The target is pyruvate formate-lyase-activating enzyme.

Target sequence: MGKIHSIETMGLVDGPGIRVVVFFQGCQLRCVYCHNPDTWDFNAGIEISSDEVLKKVLRYKPYFKQVGGITCSGGEPLMQPEFLLEILKKCENQSIHTALDTSGVGIGNYEEILQYVDLVILDIKHIEEEKYIGICGKNMEEFNKFKRVVNKLNKKLWIRHVVVPGINDTGEHIYKFKDYINTFNNVEKVELLPYHTLGVSKYENMGIEYKLKNTSPLSKDKLEELKKIISI

Starting binder sequence: MEYNLEPFANATPEEILAIMADKADELIAEYGEDGLTPQERELVEKVDRAQESGDPADFEAALRVFVEYNADRFAERHH

Predicted structure:
């Protein structure tokens, strides 16, 4: 048994192919740009077994073809390591491709979990300790433990980085970021995601302060400029 | 307008339409026709038209709405 927020069927943007995306409930990070504050509370969500999750995923297996599968996302799947591992093992036993969409900040057991993950989609909050703390409220120690295991197992990576005006939207930062991602062994794809304000209403509905309320979305022109740096 | 069609690379147009139709049916089953957002309603309508006509232009219109729907849900989670 574990806790999920929701299941998104036929997702197109959370890994390769067409995917069933399971949004886990609970996250220990408090990222300033988080669009899913409703996934923070470990006491919320829907209780569900790994067998029930597999049953849902199997209904959509005909649509996976050779590239689709399950994506474990949400709050932070690594905060429920036993439940996550059960799901991943059951999917692998059915030859379903497995992706883990994560911040890299969990409570351990990364080596066993990652044995059953075909693709890691990794959100890198920042590359500098002080800025990382400022964004998500935690130091980089746990992220660095996860990174070491990802590299040890040579896991395929899609790297994502949310670019926020006034925080990490300079060419200088993106050059440093490019150099930093070279310290990962098996990066297949790098995505810069533009900051948007689409999640602000969730904070209002929950009565929670949104720290970036005075920050404009990242412009399309700025995003394209920064993307050119990554392509070099 | 450019859309990422990579998720459909191995699918025929008929398979893609079936996927979109299943999603439309799911939305109706969960929310009812009156409970759909404007975007969800447009998706259902474009898919219905594509199934009815068999016209490539109607298929293209349905596909664009489906891809945009997914992109908007992604943006809501990651922006």
């Amino acid at each position: 048994m574990g806790k999920i927020h929701s299941i998104e069927t036929m997702g197109l943007v959370d890994g390769p192919g067409i995917r069933v995306v399971v949004f886990f409930q609970g996250c220990q990070l408090r990222c300033v740009y988080c669009h899913n504050p409703d996934t923070w509370d470990f006491n919320a969500g829907i209780e569900i077994s790994s067998d029930e999750v597999l049953k849902k995923v199997l209904r959509y297996k005909p649509y996976f073809k050779q590239v689709g599968g399950i994506t474990c996302s949400g709050g932070e799947p690594l905060m429920q390591p036993e439940f996550l591992l059960e799901i991943l093992k059951k999917c692998e036993n059915q030859s379903i491709h497995t992706a883990l969409d994560t911040s890299g900040v969990g409570i351990g057991n990364y080596e066993e979990i990652l044995q059953y993950v075909d693709l890691v989609i990794l959100d890198i909050k920042h590359i500098e300790e002080e800025k990382y703390i400022g964004i998500c409220g935690k130091n980089m120690e746990e992220f660095n433990k996860f990174k070491r295991v990802v590299n040890k197992l040579n896991k395929k990576l899609w790297i994502r980085h949310v670019v926020v005006p006034g925080i990490n939207d300079t060419g200088e930062h993106i050059y440093k970021f490019k150099d930093y991602i070279n310290t990962f062994n098996n990066v297949e794809k790098v995505e810069l995601l533009p900051y948007h304000t689409l999640g602000v209403s969730k904070y209002e509905n929950m009565g929670i302060e949104y720290k970036l309320k005075n920050t404009s979305p990242l412009s399309k022109d700025k995003l394209e400029e920064l993307k050119k740096i990554i392509s070099i | 307008m450019e859309y990422n069609l990579e998720p459909f690379a191995n699918a025929t147009p008929e398979e893609i339409l079936a996927i979109m139709a299943d999603k439309a049916d799911e939305l109706i089953a969960e929310y009812g026709e009156d409970g759909l957002t404007p975007q969800e309603r447009e998706l259902v309508e474009k898919v219905d038209r594509a199934q009815e006509s068999g016209d490539p232009a109607d298929f293209e219109a349905a596909l664009r709405v489906f891809v945009e729907y997914n992109a908007d849900r992604f943006a809501e989670r990651h922006h």

All structures and binding effects described here are computed predictions, not measurements.

Round 1. What do the substitutions P7Y/F8Y/F74Y do to the starting binder, our first reference?

Prediction: They are expected to hurt greatly and are dropped. In the reference, binder P7 and F8 sit in a loop against target L12, while F74 in helix 3 meets target V13, R160 and L193. The variant cannot be placed reliably, so its contacts are unknown.

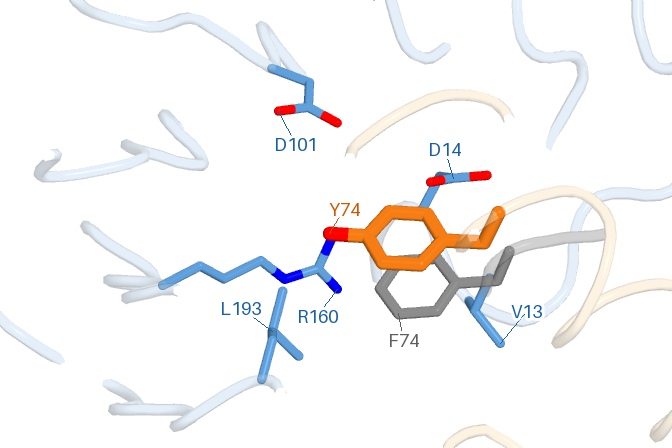
F74Y beside target V13, R160 and L193, with the old side chain gray, the new one orange and target residues blue. These views use one predicted model apiece and draw its polar contacts as dashes; only those that persist from model to model count as bonds in the text.

Round 2. How does D72S/H79N compare with the start?

Prediction: It ranks better and becomes the reference. The binder's terminal H79 lay against target L193, P194 and H196. N79 instead hydrogen-bonds to target H35 and H196 through side chains and backbone, and the backbone of binder A75 also reaches H196. Position 72 has no lasting contact either way, so this polar network is the likelier cause, though it is not isolated.

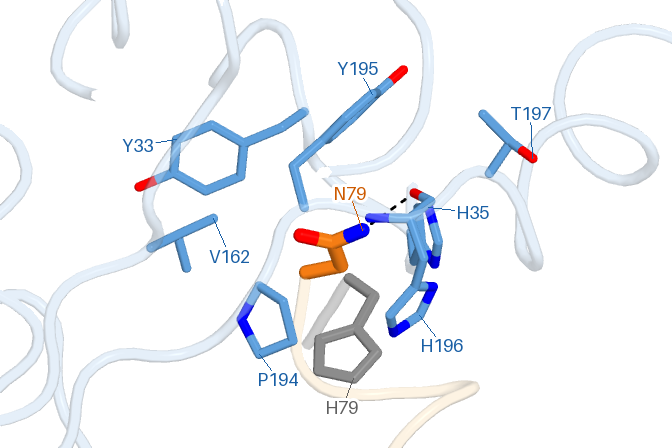
H79N among target H35, P194, Y195 and H196.

Round 3. What happens with F8M/R73Y/H78Y?

Prediction: The calculation disfavors it, and the reference stays. Binder M8 keeps the phenylalanine's partners. The tyrosines, however, trade a salt bridge to target E8 and a hydrogen bond to target D14 for packing, and the binder shifts. Those acidic residues may prefer their original partners.

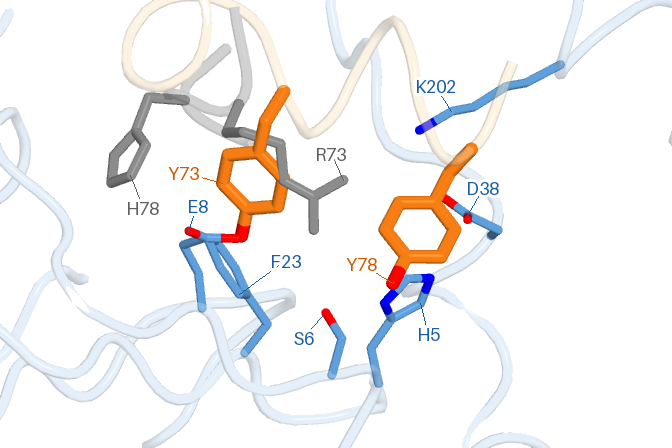
H78Y and R73Y near target H5, E8 and F23, with the old binder laid onto the new pose.

Round 4. How does E15L/E26Q/R77W fare?

Prediction: It ranks worse and is set aside. Binder L15 and W77 gain packing but give up salt bridges to target K65 and E8, respectively. In helix 1, Q26 keeps a hydrogen bond to target T9 but loses the one to Y60. The added surface apparently does not repay the lost polar pairings.

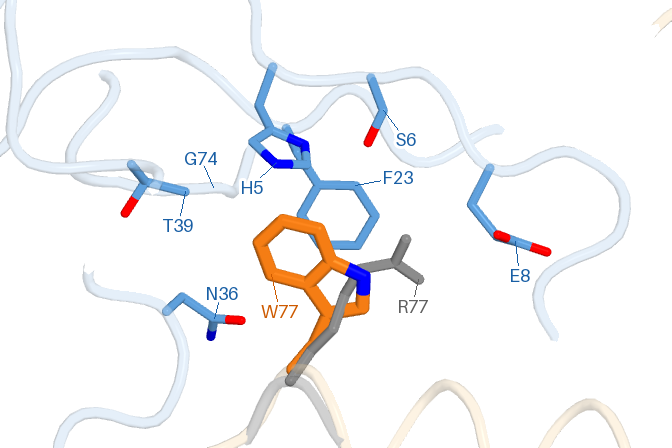
R77W among target H5, E8, F23 and N36.

Round 5. What about E15S/R77Q?

Prediction: This pair is computed to be strongly unfavorable and is not kept. The same salt bridges disappear, with little in return: binder S15 has no stable partner, and Q77 merely retains contact with target F23 and N36. Together with round 4, this suggests that one or both charges matter.

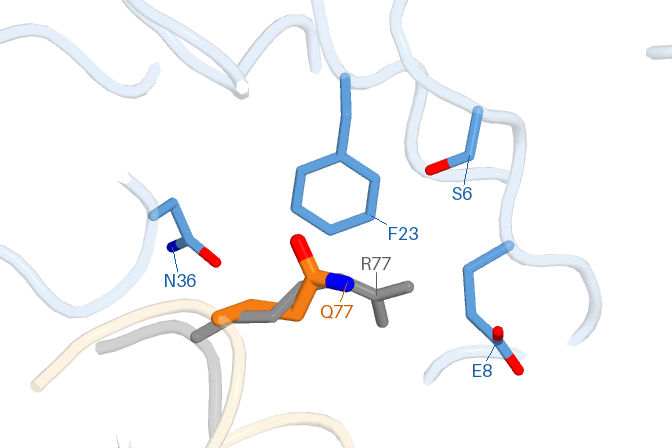
R77Q near target E8, F23 and N36.

Round 6. Where does F8Y/E26V/R73V rank?

Prediction: It ranks far worse, leaving the reference in place. No trustworthy pose emerges, so any explanation is tentative. Valine could reproduce neither binder E26's hydrogen bonds to target T9 and Y60 nor binder R73's salt bridge to target E8.

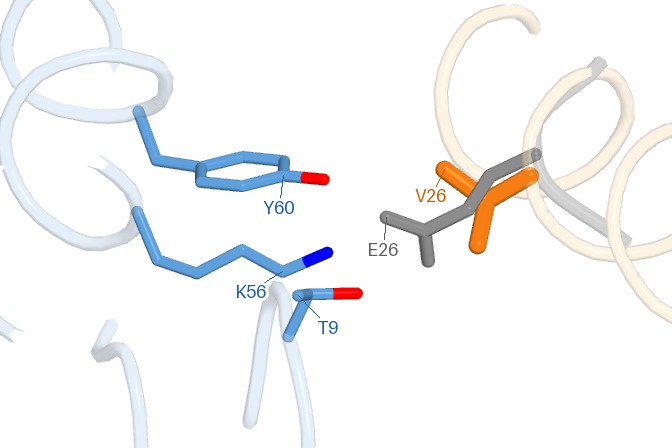
E26V near target T9, K56 and Y60, with the variant laid onto the earlier design's pose.

Round 7. What is the effect of F66L/V67R/N79T?

Prediction: It is expected to hurt and is dropped. Binder L66 still rests on target L12, and R67 only grazes it, as the valine did. T79, however, loses hold of target H35, Y195 and H196. The binder also shifts, bringing its R73 near target D14 but also the like-charged R160. The released tail is a plausible cause.

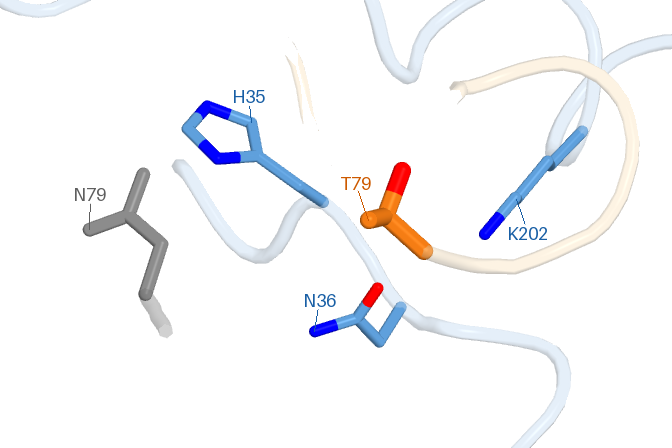
N79T near target H35, N36 and K202, with the old binder laid onto the new pose.

Round 8. How does the calculation treat E26L/R73N/N79K?

Prediction: It is heavily disfavored, and the reference stands. The substitutions replace the binder's polar links to target T9 and Y60, to E8, and to H35 and H196 all at once. That may be too much to lose, but there is no dependable pose to inspect.

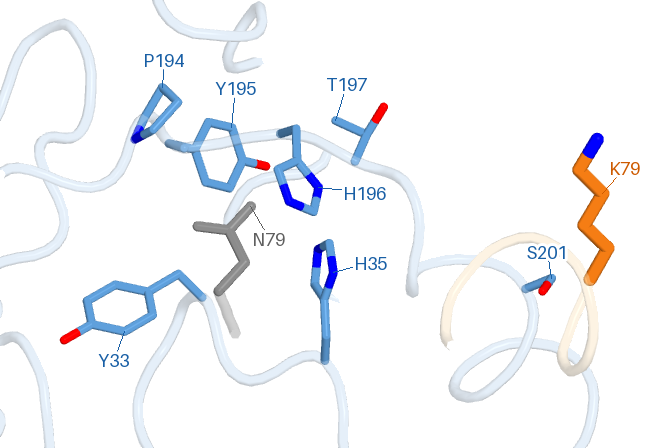
N79K near target H35, Y195 and H196, with the variant laid onto the earlier design's pose.

Round 9. What follows from A11H/Q51L/Y69W?

Prediction: The design ranks far better and is the new reference. Where binder A11 had no lasting contact, H11 reaches from its loop to target I18 and K65 and hydrogen-bonds to the backbone of target Y63. Binder L51 in helix 2 stays off the interface, and W69 only brushes target E8. The histidine offers the clearest explanation, although the others may contribute.

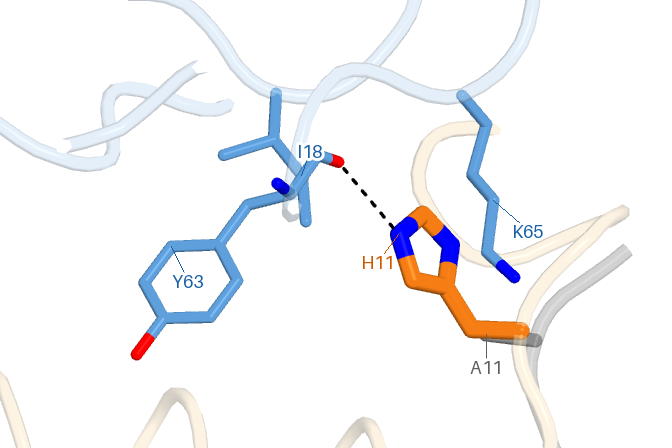
A11H beside target I18, Y63 and K65.

Round 10. How does P7H/N70Y compare?

Prediction: It is computed to be unfavorable and is discarded. Binder H7 adds hydrogen bonds to the target backbone at L12, G15 and G17. Y70 reaches target E8 and T9 but loses the asparagine's bond to the L12 backbone, and binder H11 slips off target I18. Those losses, or the loss of proline's rigidity, may outweigh the new contacts.

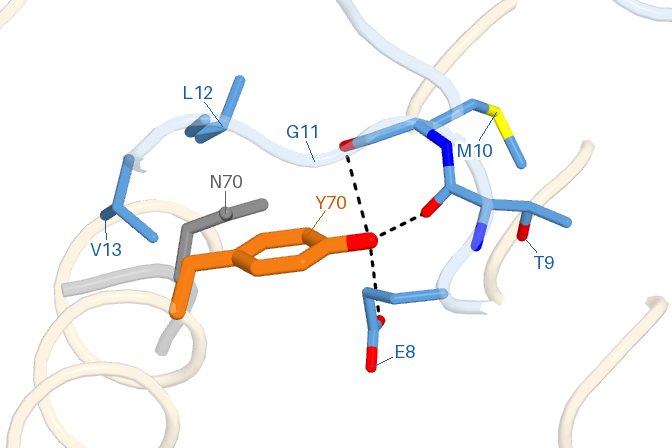
N70Y along target E8, T9, M10, G11 and L12.

Round 11. What does N10D/E14A/E52A do?

Prediction: It ranks about the same, so the reference is retained. Binder D10 leans on target K65 as the asparagine did, and positions 14 and 52, in helices 1 and 2, have no regular target partner before or after.

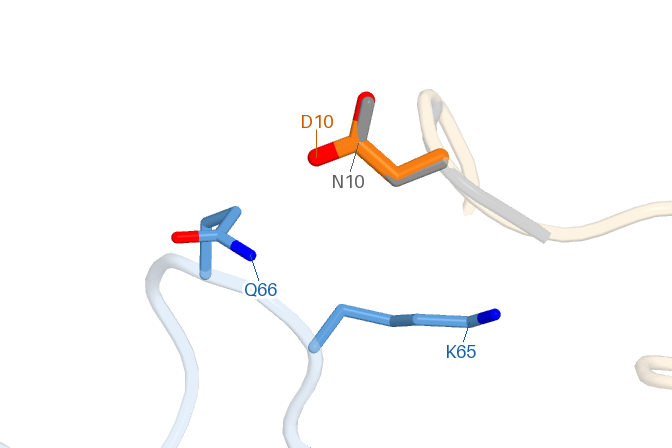
N10D beside target K65 and Q66.

Round 12. What is expected of A18K/N70L/F74Y?

Prediction: It is expected to hurt badly and is not adopted. Binder position 18 remains marginal, but L70 cannot make the asparagine's hydrogen bonds to the backbone of target M10 and L12. Binder Y74 leaves target R160 and L193 for E8 and G11, and helix 1 loses some contacts too. The seating of helix 3 seems to be disturbed.

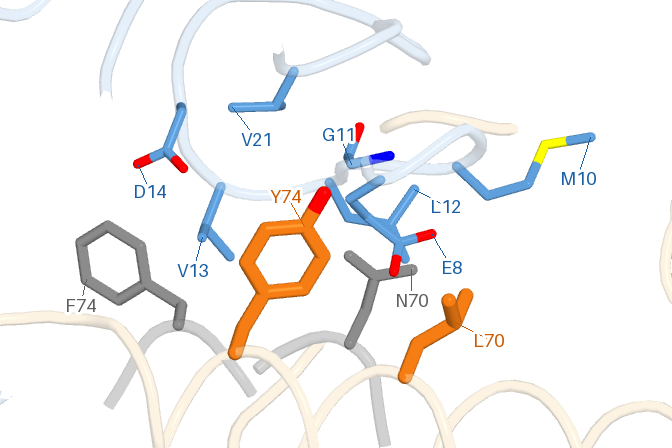
F74Y and N70L near target E8, M10, G11, L12 and V13.

Round 13. And N70Q/F74Y?

Prediction: The calculation disfavors it, and the reference holds. Binder Q70 bonds to the backbone of target M10 but no longer to that of L12. Y74 gains a hydrogen bond to target R160 while losing touch with L193. Even these conservative changes may fit less well, though their effects cannot be separated.

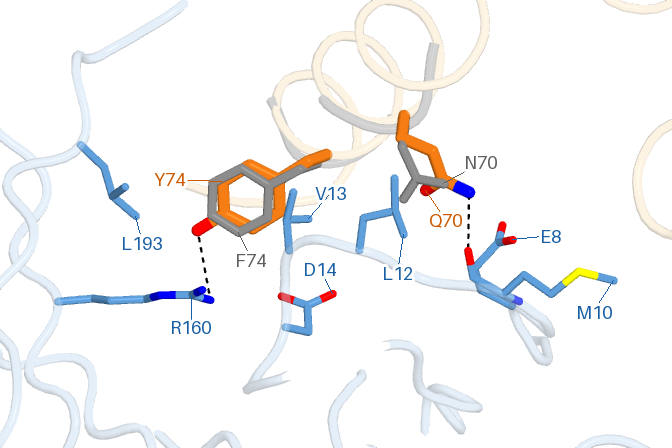
F74Y and N70Q near target M10, L12, R160 and L193.

Round 14. How does M1L/A9K fare?

Prediction: It is computed to be roughly neutral and is not carried forward. At the binder's N-terminus, L1 only skims target V13 and E191, where methionine had no stable contact. Loop position 9 stays unengaged.

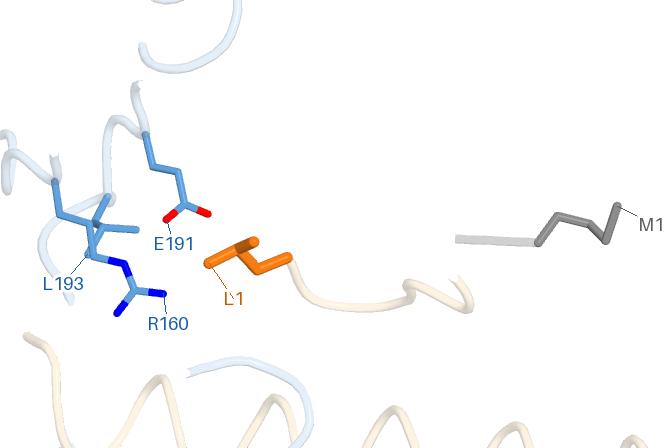
M1L near target R160, E191 and L193, with the old binder laid onto the new pose.

Round 15. What happens with N10D/E14A?

Prediction: Little change is expected, and the reference stays. As in round 11, binder position 10 keeps its contact with target K65 without forming a salt bridge, and position 14 has no contact to lose.

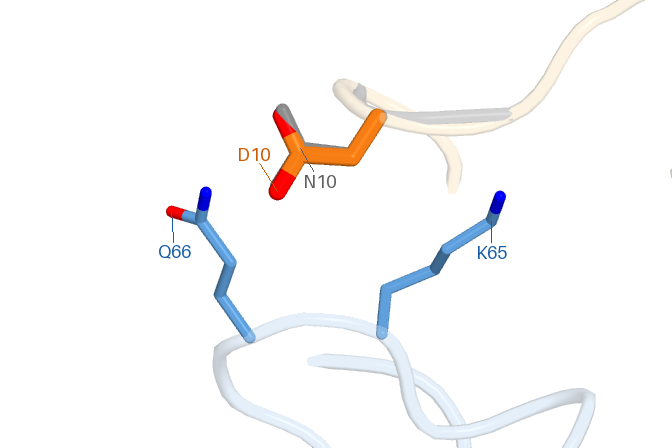
N10D next to target K65 and Q66.

Round 16. Where does M1L/N10D/A71I rank?

Prediction: It ranks better and becomes the reference. Binder L1 now settles against target V13 and L193, I71 lightly touches V13, and D10 stays on target K65. Binder E2 gains a salt bridge to target K227, though it also nears the like-charged E224. Since M1L and N10D appeared in neutral variants, I71 may help seat the leucine, but it is never tested alone.

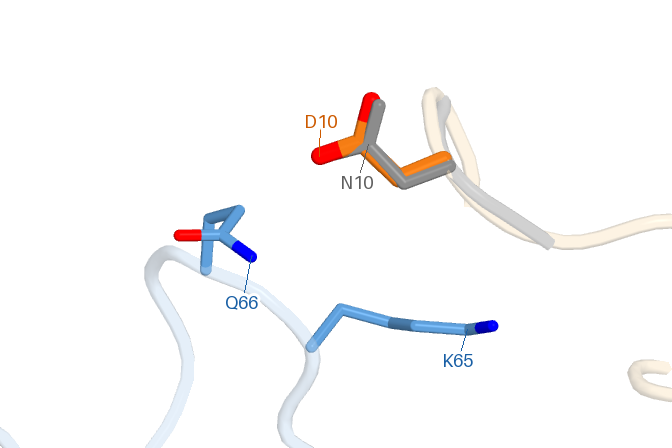
N10D with target K65 and Q66.

The best design overall comes from round 16. It carries M1L/N10D/A11H/Q51L/Y69W/A71I/D72S/H79N, ranks far better than the start, and has a confidently predicted interface.

Final binder sequence: LEYNLEPFADHTPEEILAIMADKADELIAEYGEDGLTPQERELVEKVDRALESGDPADFEAALRVFVEWNISRFAERHN

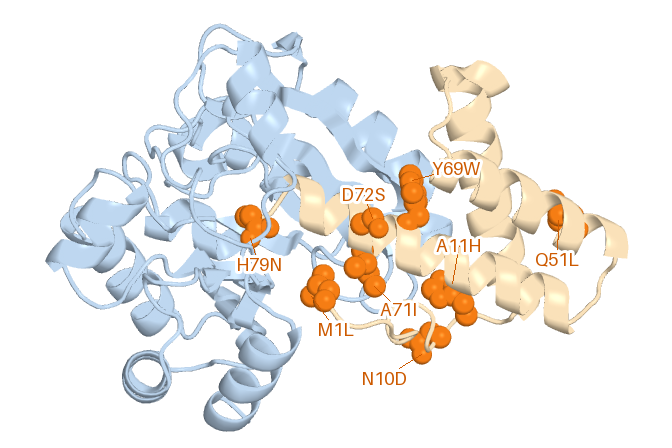
The final complex, with the target pale blue, the binder pale orange and side chains that differ from the start as orange spheres.

What does this target want from a binder?

The predictions favor nonpolar cover for target M10, L12, V13, I18 and L193, supplied by binder L1, P7, F8, I19, F66 and F74. Around it they favor complementary charges: binder E15 facing target K65, D22 and E26 facing target R59, and R73 and R77 facing target E8. They also favor compact polar side chains, with histidine at binder position 11 and asparagine at 70 bonding to the target backbone, and asparagine at 79 lying against target H35 and H196.

The calculation disfavors variants that remove the charges at binder positions 15, 26, 73 or 77, replace N70 or N79, or put tyrosine at 8 or 74. Because these substitutions always come in groups, each caution is an inference, and extra contacts alone do not assure a better predicted binder.